The target is the probable Fe(2+)-trafficking protein from Salmonella paratyphi B: MSRTIFCTYLQRDAEGQDFQLYPGELGKRIYNEISKDAWAQWQHKQTMLINEKKLNMMNAEHRKLLEQEMVSFLFEGKDVHIEGYTPEDKK

The starting antibody Fv, numbered sequentially along each chain, is: VH: QVQLQQSGPRLVRPSQTLSLTCAISGDSVTSIRSRWSWIRQSPSRGLEWLGRTFILGKVENDYAVSVKSRITVNPDTSRNQFTLQLNSVTPEDTALYYCARSDRESKSLAFDYWGQGTLVTVSS VL: QSALTQPASVSGSPGQSITISCTGTSSDVDRFSYVSWYQQHPDKAPKVLLYDLSKRPSGVSSRFSGSKSGNTASLTISGLQAEDQADYHCSSRNSTELLVFGGGTKLTVL

The predicted pose of the binder on its target:
Amino acid sequence: MSRTIFCTYLQRDAEGQDFQLYPGELGKRIYNEISKDAWAQWQHKQTMLINEKKLNMMNAEHRKLLEQEMVSFLFEGKDVHIEGYTPEDKK
Amino acid sequence: QVQLQQSGPRLVRPSQTLSLTCAISGDSVTSIRSRWSWIRQSPSRGLEWLGRTFILGKVENDYAVSVKSRITVNPDTSRNQFTLQLNSVTPEDTALYYCARSDRESKSLAFDYWGQGTLVTVSS
Amino acid sequence: QSALTQPASVSGSPGQSITISCTGTSSDVDRFSYVSWYQQHPDKAPKVLLYDLSKRPSGVSSRFSGSKSGNTASLTISGLQAEDQADYHCSSRNSTELLVFGGGTKLTVL
């Protein structure tokens, strides 16, 4: 069950998600516009943010912070700068 | 003001590798909003997009189908430039080569800044 | 192969309006949503005139406008001037490539 979408993050055709993973209207947008590869890149950044800022996912304000960072990363073209981290790796 | 400065003209023999460089000022090759492309122009084929590089979570590349087996486009973060390598050239690769930038905001992937062009001749 | 088709040449007189077409194949309908247009004077790099179908960058005259009907995009130049004499290129995605260019149109101002 493979979907091809035009990924807004990558600006190219890419494999979309199999189903809506994130809830609500934002989740619908992610399902339609964000590829598996782009989602994986966000998940990596999210893990780094959680560890660096010591976020608690049971905390509603921390979840709101992560959602704001997700929108910025996926749709607004901002890199999430993590203190002490430099993205120098190549494929 | 963004400017793209290209290397000078090249004479390359068939089967060799073409290497070109595009230096960037007024922007960064690491900008997450910018996409860095090579485009060539010849009388017989007109404008042809060849490929691009850009850096998001990692280095990303896209290549035109016609050249994807022979092309590499790489960012060079230390010199704020990006390069083209095209392997196994033939006289069909003779063209004027441009580097160009596009902005993530453009849905048509439009090129808002272009280098001056580098004439490449492939001849024995 | 999918390609963008442009007329090879068009001509007009100063003060007139002219239109240059850019037609994708029927297989490109779902992907032919946004087109860019470039002006190229002799011995110069192309310069973007319009992006995202009809948006003008800063510094581009409002005499240049863009539209689309079905699988054909159109560049319209109103109030034609001598300096408009140039080659004009369209570009878009198609079903197989991230970006393709049309064959180009030579505009002659008579």
């Amino acid at each position: 069950m493979s979907r091809t979408i035009f990924c807004t993050y990558l600006q190219r055709d890419a494999e979309g998600q199999d189903f809506q993973l994130y809830p609500g209207e934002l989740g619908k947008r992610i399902y339609n516009e964000i590829s598996k590869d782009a989602w994986a890149q966000w998940q990596h950044k999210q893990t780094m943010l959680i560890n660096e800022k010591k976020l608690n996912m049971m905390n509603a304000e921390h979840r709101k912070l992560l959602e704001q960072e997700m929108v910025s990363f996926l749709f607004e073209g901002k890199d999430v700068h993590i203190e002490g981290y430099t993205p120098e790796d190549k494929k | 003001q963004v400017q793209l400065q290209q290397s000078g003209p090249r004479l390359v023999r068939p089967s060799q590798t073409l290497s070109l460089t595009c230096a960037i000022s007024g922007d960064s090759v690491t900008s997450i909003r910018s996409r860095w492309s090579w485009i060539r122009q010849s009388p017989s084929r007109g404008l042809e997009w060849l490929g691009r590089t850009f850096i998001l979570g990692k280095v990303e590349n896209d290549y035109a189908v016609s050249v994807k087996s022979r092309i590499t486009v790489n960012p060079d973060t230390s010199r704020n430039q990006f390069t083209l390598q095209l392997n196994s050239v033939t006289p069909e690769d003779t063209a004027l080569y441009y580097c160009a930038r596009s902005d993530r905001e453009s849905k048509s992937l439009a090129f808002d800044y272009w280098g001056q062009g580098t004439l490449v001749t492939v001849s024995s | 192969q999918s390609a963008l088709t442009q007329p090879a040449s068009v001509s007009g007189s100063p003060g007139q309006s002219i239109t240059i077409s850019c037609t994708g194949t029927s297989s490109d309908v779902d992907r032919f949503s946004y087109v860019s247009w470039y002006q190229q004077h002799p011995d110069k790099a192309p310069k973007v005139l319009l992006y995202d179908l009809s948006k003008r960058p800063s510094g581009v005259s409002s005499r240049f406008s863009g539209s689309k009907s079905g699988n054909t995009a159109s560049l319209t130049i109103s109030g034609l001037q001598a300096e408009d004499q140039a080659d004009y290129h369209c570009s878009s995605r198609n079903s197989t490539e991230l970006l393709v260019f049309g064959g180009g149109t030579k505009l002659t101002v008579l």

Every structure and change in binding described here is a computed prediction rather than a measurement.

Problem. VH L56 rests on target Y9, VH K58 pairs with target D37, and VH R104 contacts target Y9, Q11, L74 and G77. What do VH L56R, K58I and R104I do together?

Solution. They are expected to hurt slightly, so the starting design remains the parent sequence. No reliable pose emerges to explain why.

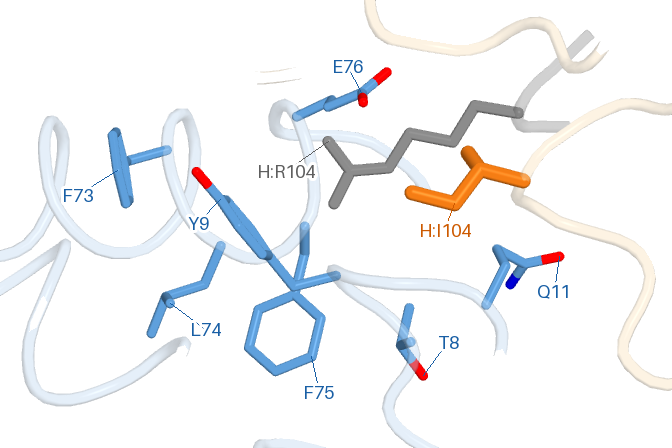
VH R104I near target Y9, Q11 and L74, with the old side chain gray, the new one orange and target residues blue. Each close-up shows one of several predicted models, with close polar atoms joined by dashes; a bond that most other predictions lack is treated as absent in the text.

Problem. VH I32 lies against target G77, K78 and D79, while the VH G57 backbone hydrogen-bonds to target Y9 and Q41. What about VH I32S and G57S, plus K58E, which reverses the charge facing target D37?

Solution. Little change is expected, and the parent sequence stays. The new contacts are too uncertain to interpret.

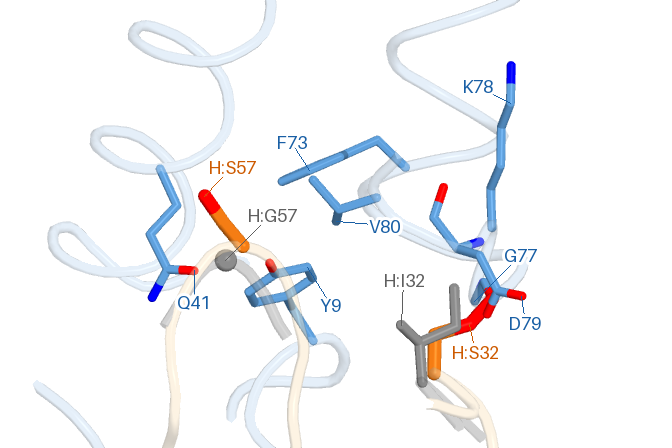
VH I32S and G57S with target Y9, Q41, G77, K78 and D79.

Problem. VL R31 and VH K58 form salt bridges with target D13 and D37 respectively, and VH R104 reaches target Y9 and G77. How do VL R31S, VH K58Y and VH R104I fare?

Solution. This round is expected to hurt and is discarded. Giving up those salt bridges may be costly, but there is no dependable structure to check.

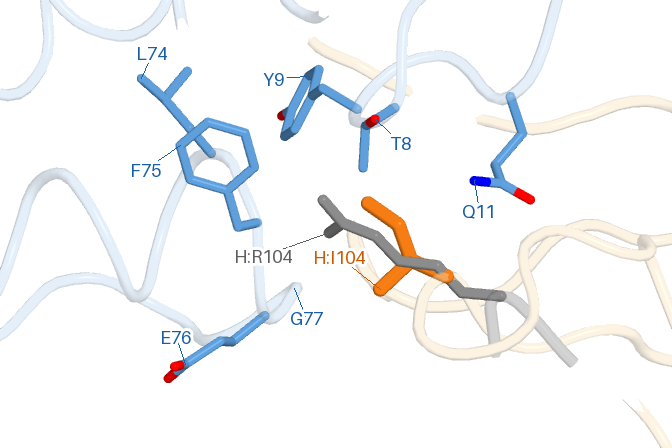
VH R104I beside target Y9, Q11 and G77.

Problem. VH E60 touches target L10, pairs with R12 and hydrogen-bonds to Q41. It also sits near target D37, the partner of VH K58. VH E105 has no steady contact. What follows from VH K58I, E60Y and E105K?

Solution. The mutations are expected to help, and all enter the parent sequence. VH Y60 packs against target L10 and R12 and keeps the Q41 bond, while VH I58 and K105 make no lasting contact. Relieving repulsion from target D37 may contribute, although no mutation is tested alone.

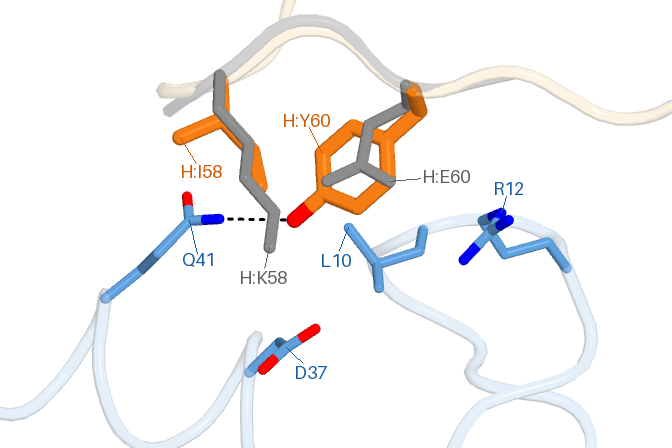
VH E60Y and K58I with target L10, R12, D37 and Q41.

Problem. VL R93 and L98 now both lean on target F6, and VH R33 has no regular partner. What happens with VH R33K, VL R93F and VL L98V?

Solution. The parent sequence stands, as the set is expected to hurt. Packing around target F6 may suffer, though the pose is unresolved.

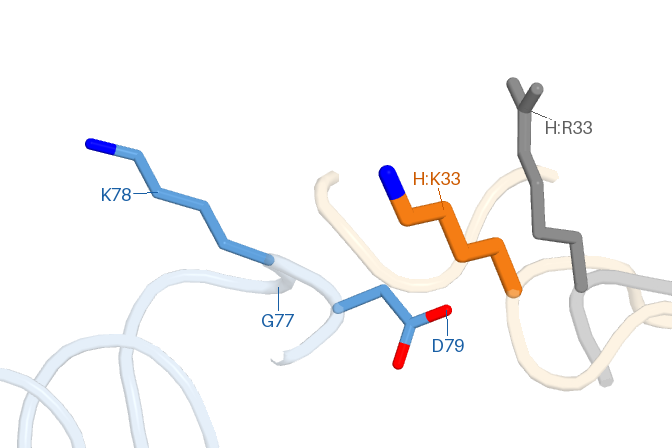
VH R33K near target G77, K78 and D79.

Problem. Neither VH I32 nor VL R31 now holds the target steadily, while VH Y60 covers target L10 and R12. What comes of VH I32F, VH Y60E and VL R31Y?

Solution. Together they are expected to hurt, and are dropped. VH F32 spreads over target Y9, F73 and G77 to D79, and VL Y31 only grazes target D13. VH E60 regains its salt bridge to target R12, but lost packing and renewed repulsion from D37 may outweigh the gains.

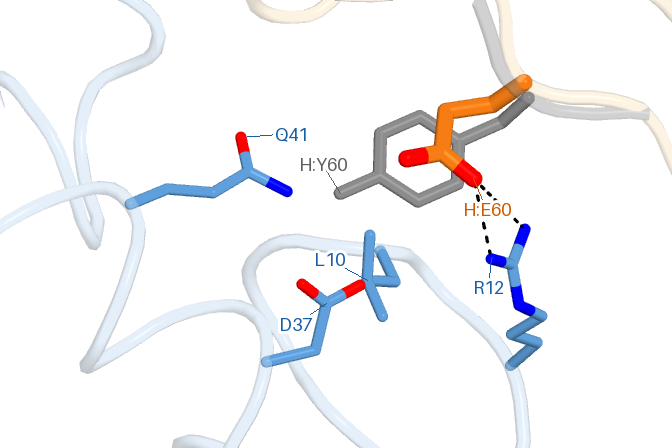
VH Y60E with target L10, R12, D37 and Q41.

Problem. VH R52 hydrogen-bonds to the target Q11 backbone, close to the like charge of target R12. VL R93 touches target F6, and VH R33 remains unengaged. What do VH R33Q, VH R52Q and VL R93W bring?

Solution. They are expected to hurt badly, and none is kept. Without a trustworthy pose, loss of the VH R52 hydrogen bond is only a possible cause.

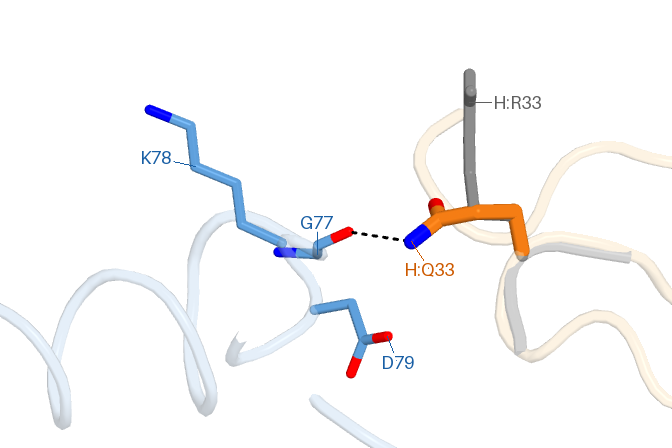
VH R33Q beside target G77, K78 and D79.

Problem. VH Y60 contacts target L10, R12 and Q41. VH R104 lies on target Y9 and G77 and bonds to Q11 through its own backbone. How about VH Y60H and R104P?

Solution. The pair is expected to hurt severely and is set aside. Proline lacks a backbone NH and restricts loop shape, which could disturb the bond to target Q11, but no clear structure confirms this.

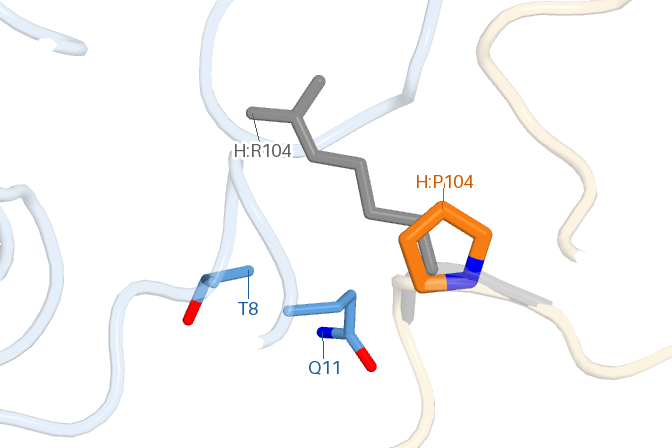
VH R104P with target T8 and Q11.

Problem. VH I32 has no stable contact, VH L56 touches target Y9, and VH R104 meets target Y9, Q11 and G77. What is the effect of VH I32G, L56R and R104I?

Solution. This combination is expected to help greatly and becomes the parent sequence. In a shifted pose, VH R56 lies along target Y9 and G77, hydrogen-bonds to the F73 backbone and forms a salt bridge with D79. VH I104 packs against target Q11 and retains its backbone bond, VH G32 just brushes target G77 and D79, and VH F54 settles on target L10.

Arginine's long stem and charged tip seem suited to this partly aromatic, partly acidic patch, and glycine may leave it room. VH L56R and R104I also appear in the first round, so their value apparently depends on the surrounding residues.

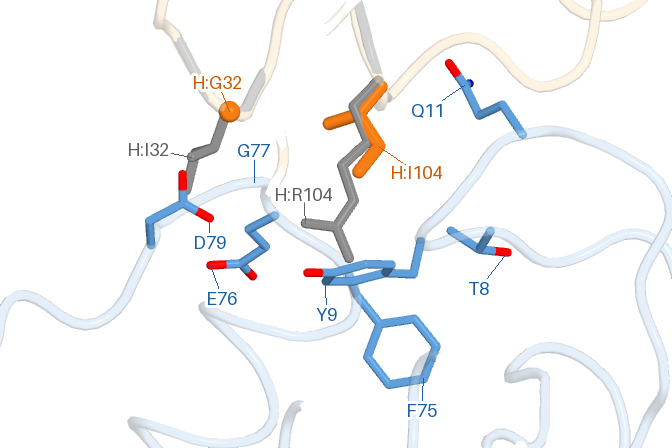
VH R104I and I32G with target Y9, Q11, E76, G77 and D79.

Problem. VH G32 skims target G77 and D79, VH R56 spans target Y9, F73, G77 and D79, and VH Y60 rests on target L10. Where do VH G32F, R56L and Y60E lead?

Solution. They are expected to hurt, leaving the parent sequence intact. VH F32 covers the arginine's former patch, VH L56 touches only target Y9, and VH E60 pairs with target R12 near D37. Hydrophobic bulk may be a poor substitute for the arginine's polar bonds.

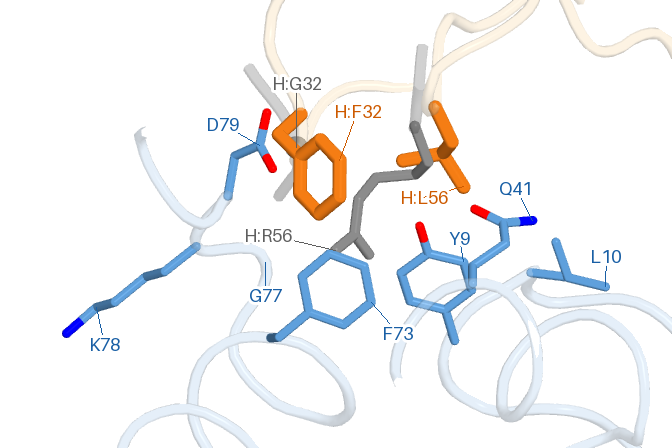
VH R56L and G32F with target Y9, F73, G77 and D79.

Problem. Neither VH S102 nor VL F32 contacts the target consistently. What do VH S102T and VL F32Q do?

Solution. The pair is expected to help and joins the parent sequence. VH T102 scarcely reaches target Q11, and VL Q32 has no steady partner, so direct contacts explain little. However, VH R35 and the VH D103 backbone gain hydrogen bonds to target Q11, and VH R52 packs against it, suggesting an indirect improvement in fit.

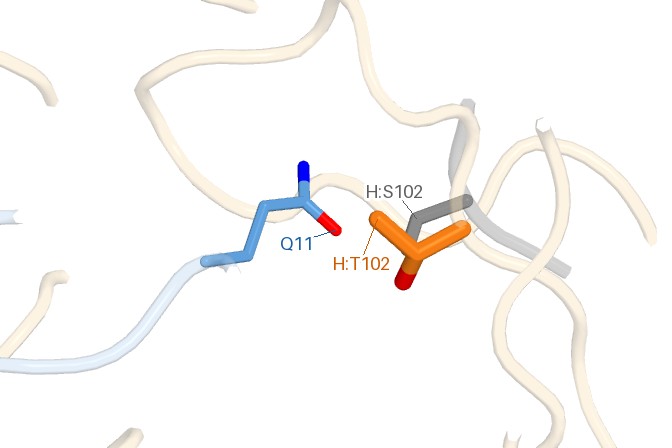
VH S102T beside target Q11.

Problem. VH R56 pairs with target D79, VH Y60 touches target L10, and VH N61 grazes target R12. What results from VH R56Y, Y60W and N61E?

Solution. The round is expected to hurt considerably and is rejected. VH Y56 still contacts target Y9, F73 and G77, VH W60 covers target L10, D37 and Q41, and VH E61 remains peripheral. The pose shifts, however, and the salt bridge to target D79 and some Q11 contacts disappear, which may explain the decline.

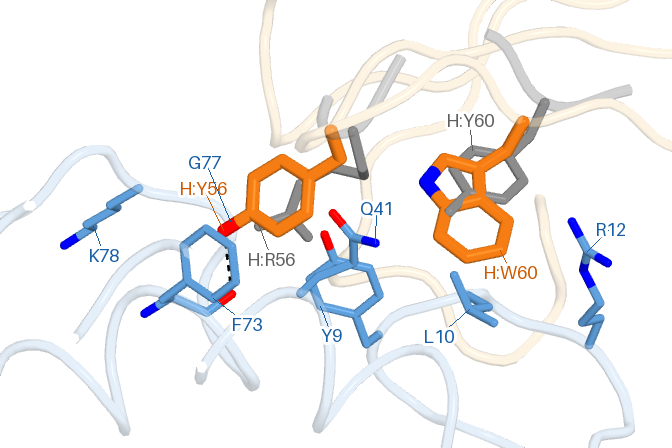
VH R56Y and Y60W with target Y9, L10, Q41 and F73.

Problem. VH F54 sits on target L10, and the VH S106 backbone bonds to target Q11. How do VH F54Q and S106D compare?

Solution. They are expected to hurt sharply, so neither stays. The pose is uncertain, but glutamine plausibly covers a leucine less well than phenylalanine does.

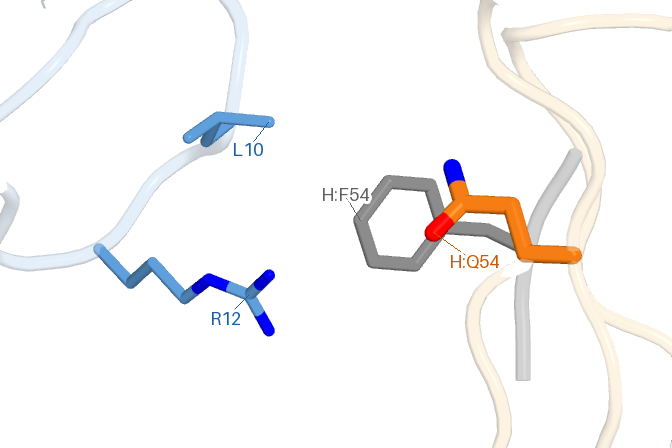
VH F54Q near target L10 and R12.

Problem. VH R56 engages the patch around target D79, and the VH D103 backbone bonds to target Q11. What about VH R56L with D103L?

Solution. The parent sequence holds, since these are expected to hurt greatly. Leucine cannot form the arginine's salt bridge, though neither mutation is isolated and no credible pose is available.

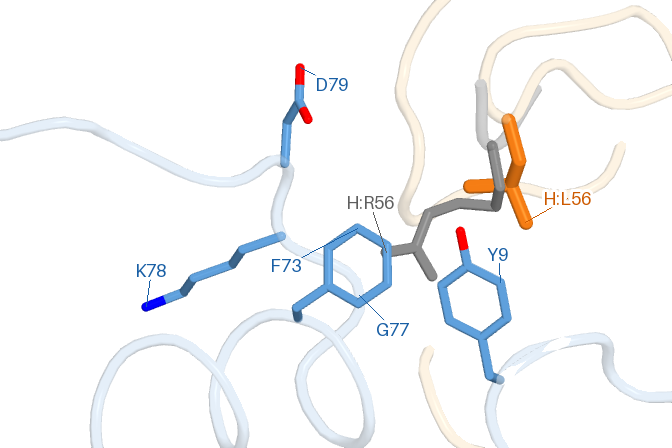
VH R56L with target Y9, F73, G77 and D79.

Problem. VH R56 reaches target D79, VH Y60 meets target L10, and VH I104 contacts target Q11 and E76. What if VH R56L, Y60E and I104R restore the starting residues?

Solution. Reverting is expected to hurt substantially and is not adopted. VH R104 recovers target Y9, L74 and G77, and VH E60 forms salt bridges with target R12 and K90. Yet VH L56 keeps only target Y9, and the acid returns beside target D37. These costs seem to outweigh the added contacts.

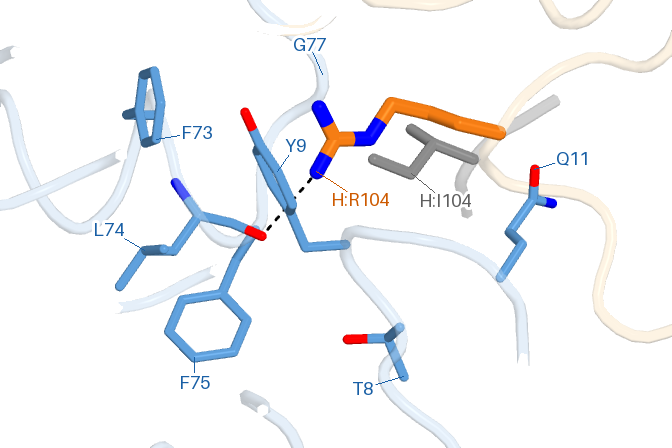
VH I104R with target Y9, Q11, L74 and G77.

Problem. VH G57 lightly touches target P87, VH V59 has no steady partner, and VH Y60 lies on target L10. What do VH G57S, V59P and Y60Q change?

Solution. They are expected to make little difference and are not carried forward. VH S57 hydrogen-bonds to target Y9 and Q41, VH P59 meets target K91, and VH Q60 bonds to target R12. These gains may simply offset the lost tyrosine packing.

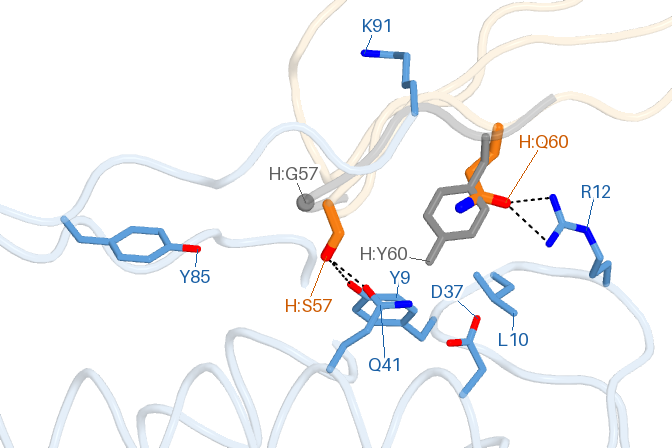
VH Y60Q and G57S with target Y9, L10, R12 and Q41.

The best design, predicted to bind far better than the start, carries VH I32G, L56R, K58I, E60Y, S102T, R104I and E105K, plus VL F32Q: VH: QVQLQQSGPRLVRPSQTLSLTCAISGDSVTSGRSRWSWIRQSPSRGLEWLGRTFIRGIVYNDYAVSVKSRITVNPDTSRNQFTLQLNSVTPEDTALYYCARTDIKSKSLAFDYWGQGTLVTVSS VL: QSALTQPASVSGSPGQSITISCTGTSSDVDRQSYVSWYQQHPDKAPKVLLYDLSKRPSGVSSRFSGSKSGNTASLTISGLQAEDQADYHCSSRNSTELLVFGGGTKLTVL

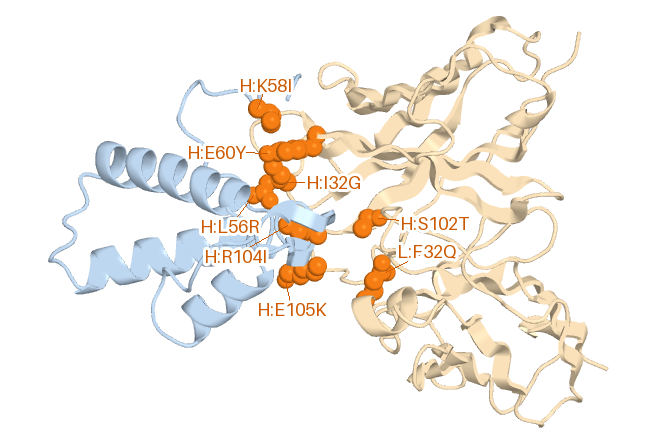
The final complex, with the target pale blue, the binder pale orange and side chains that differ from the start as orange spheres.

The predictions favor surrounding target Q11 with hydrogen bonds from VH R35, VH R52 and the backbone of VH D103, I104 and S106. They favor arginine at VH 56 for target Y9, F73 and D79, accompanied by glycine at VH 32 and isoleucine at VH 104. Aromatic VH F54 and Y60 cover target L10, acidic VH D62 pairs with target R12, and VH L109 and VL R93 pack against target F6.

Because the mutations come in groups, the warnings are tentative. The predictions disfavor an acid at VH 60 near target D37, proline at VH 104, glutamine at VH 52 or 54, aromatics at VL 93, and trading the charge of VH R56 for hydrophobic contact.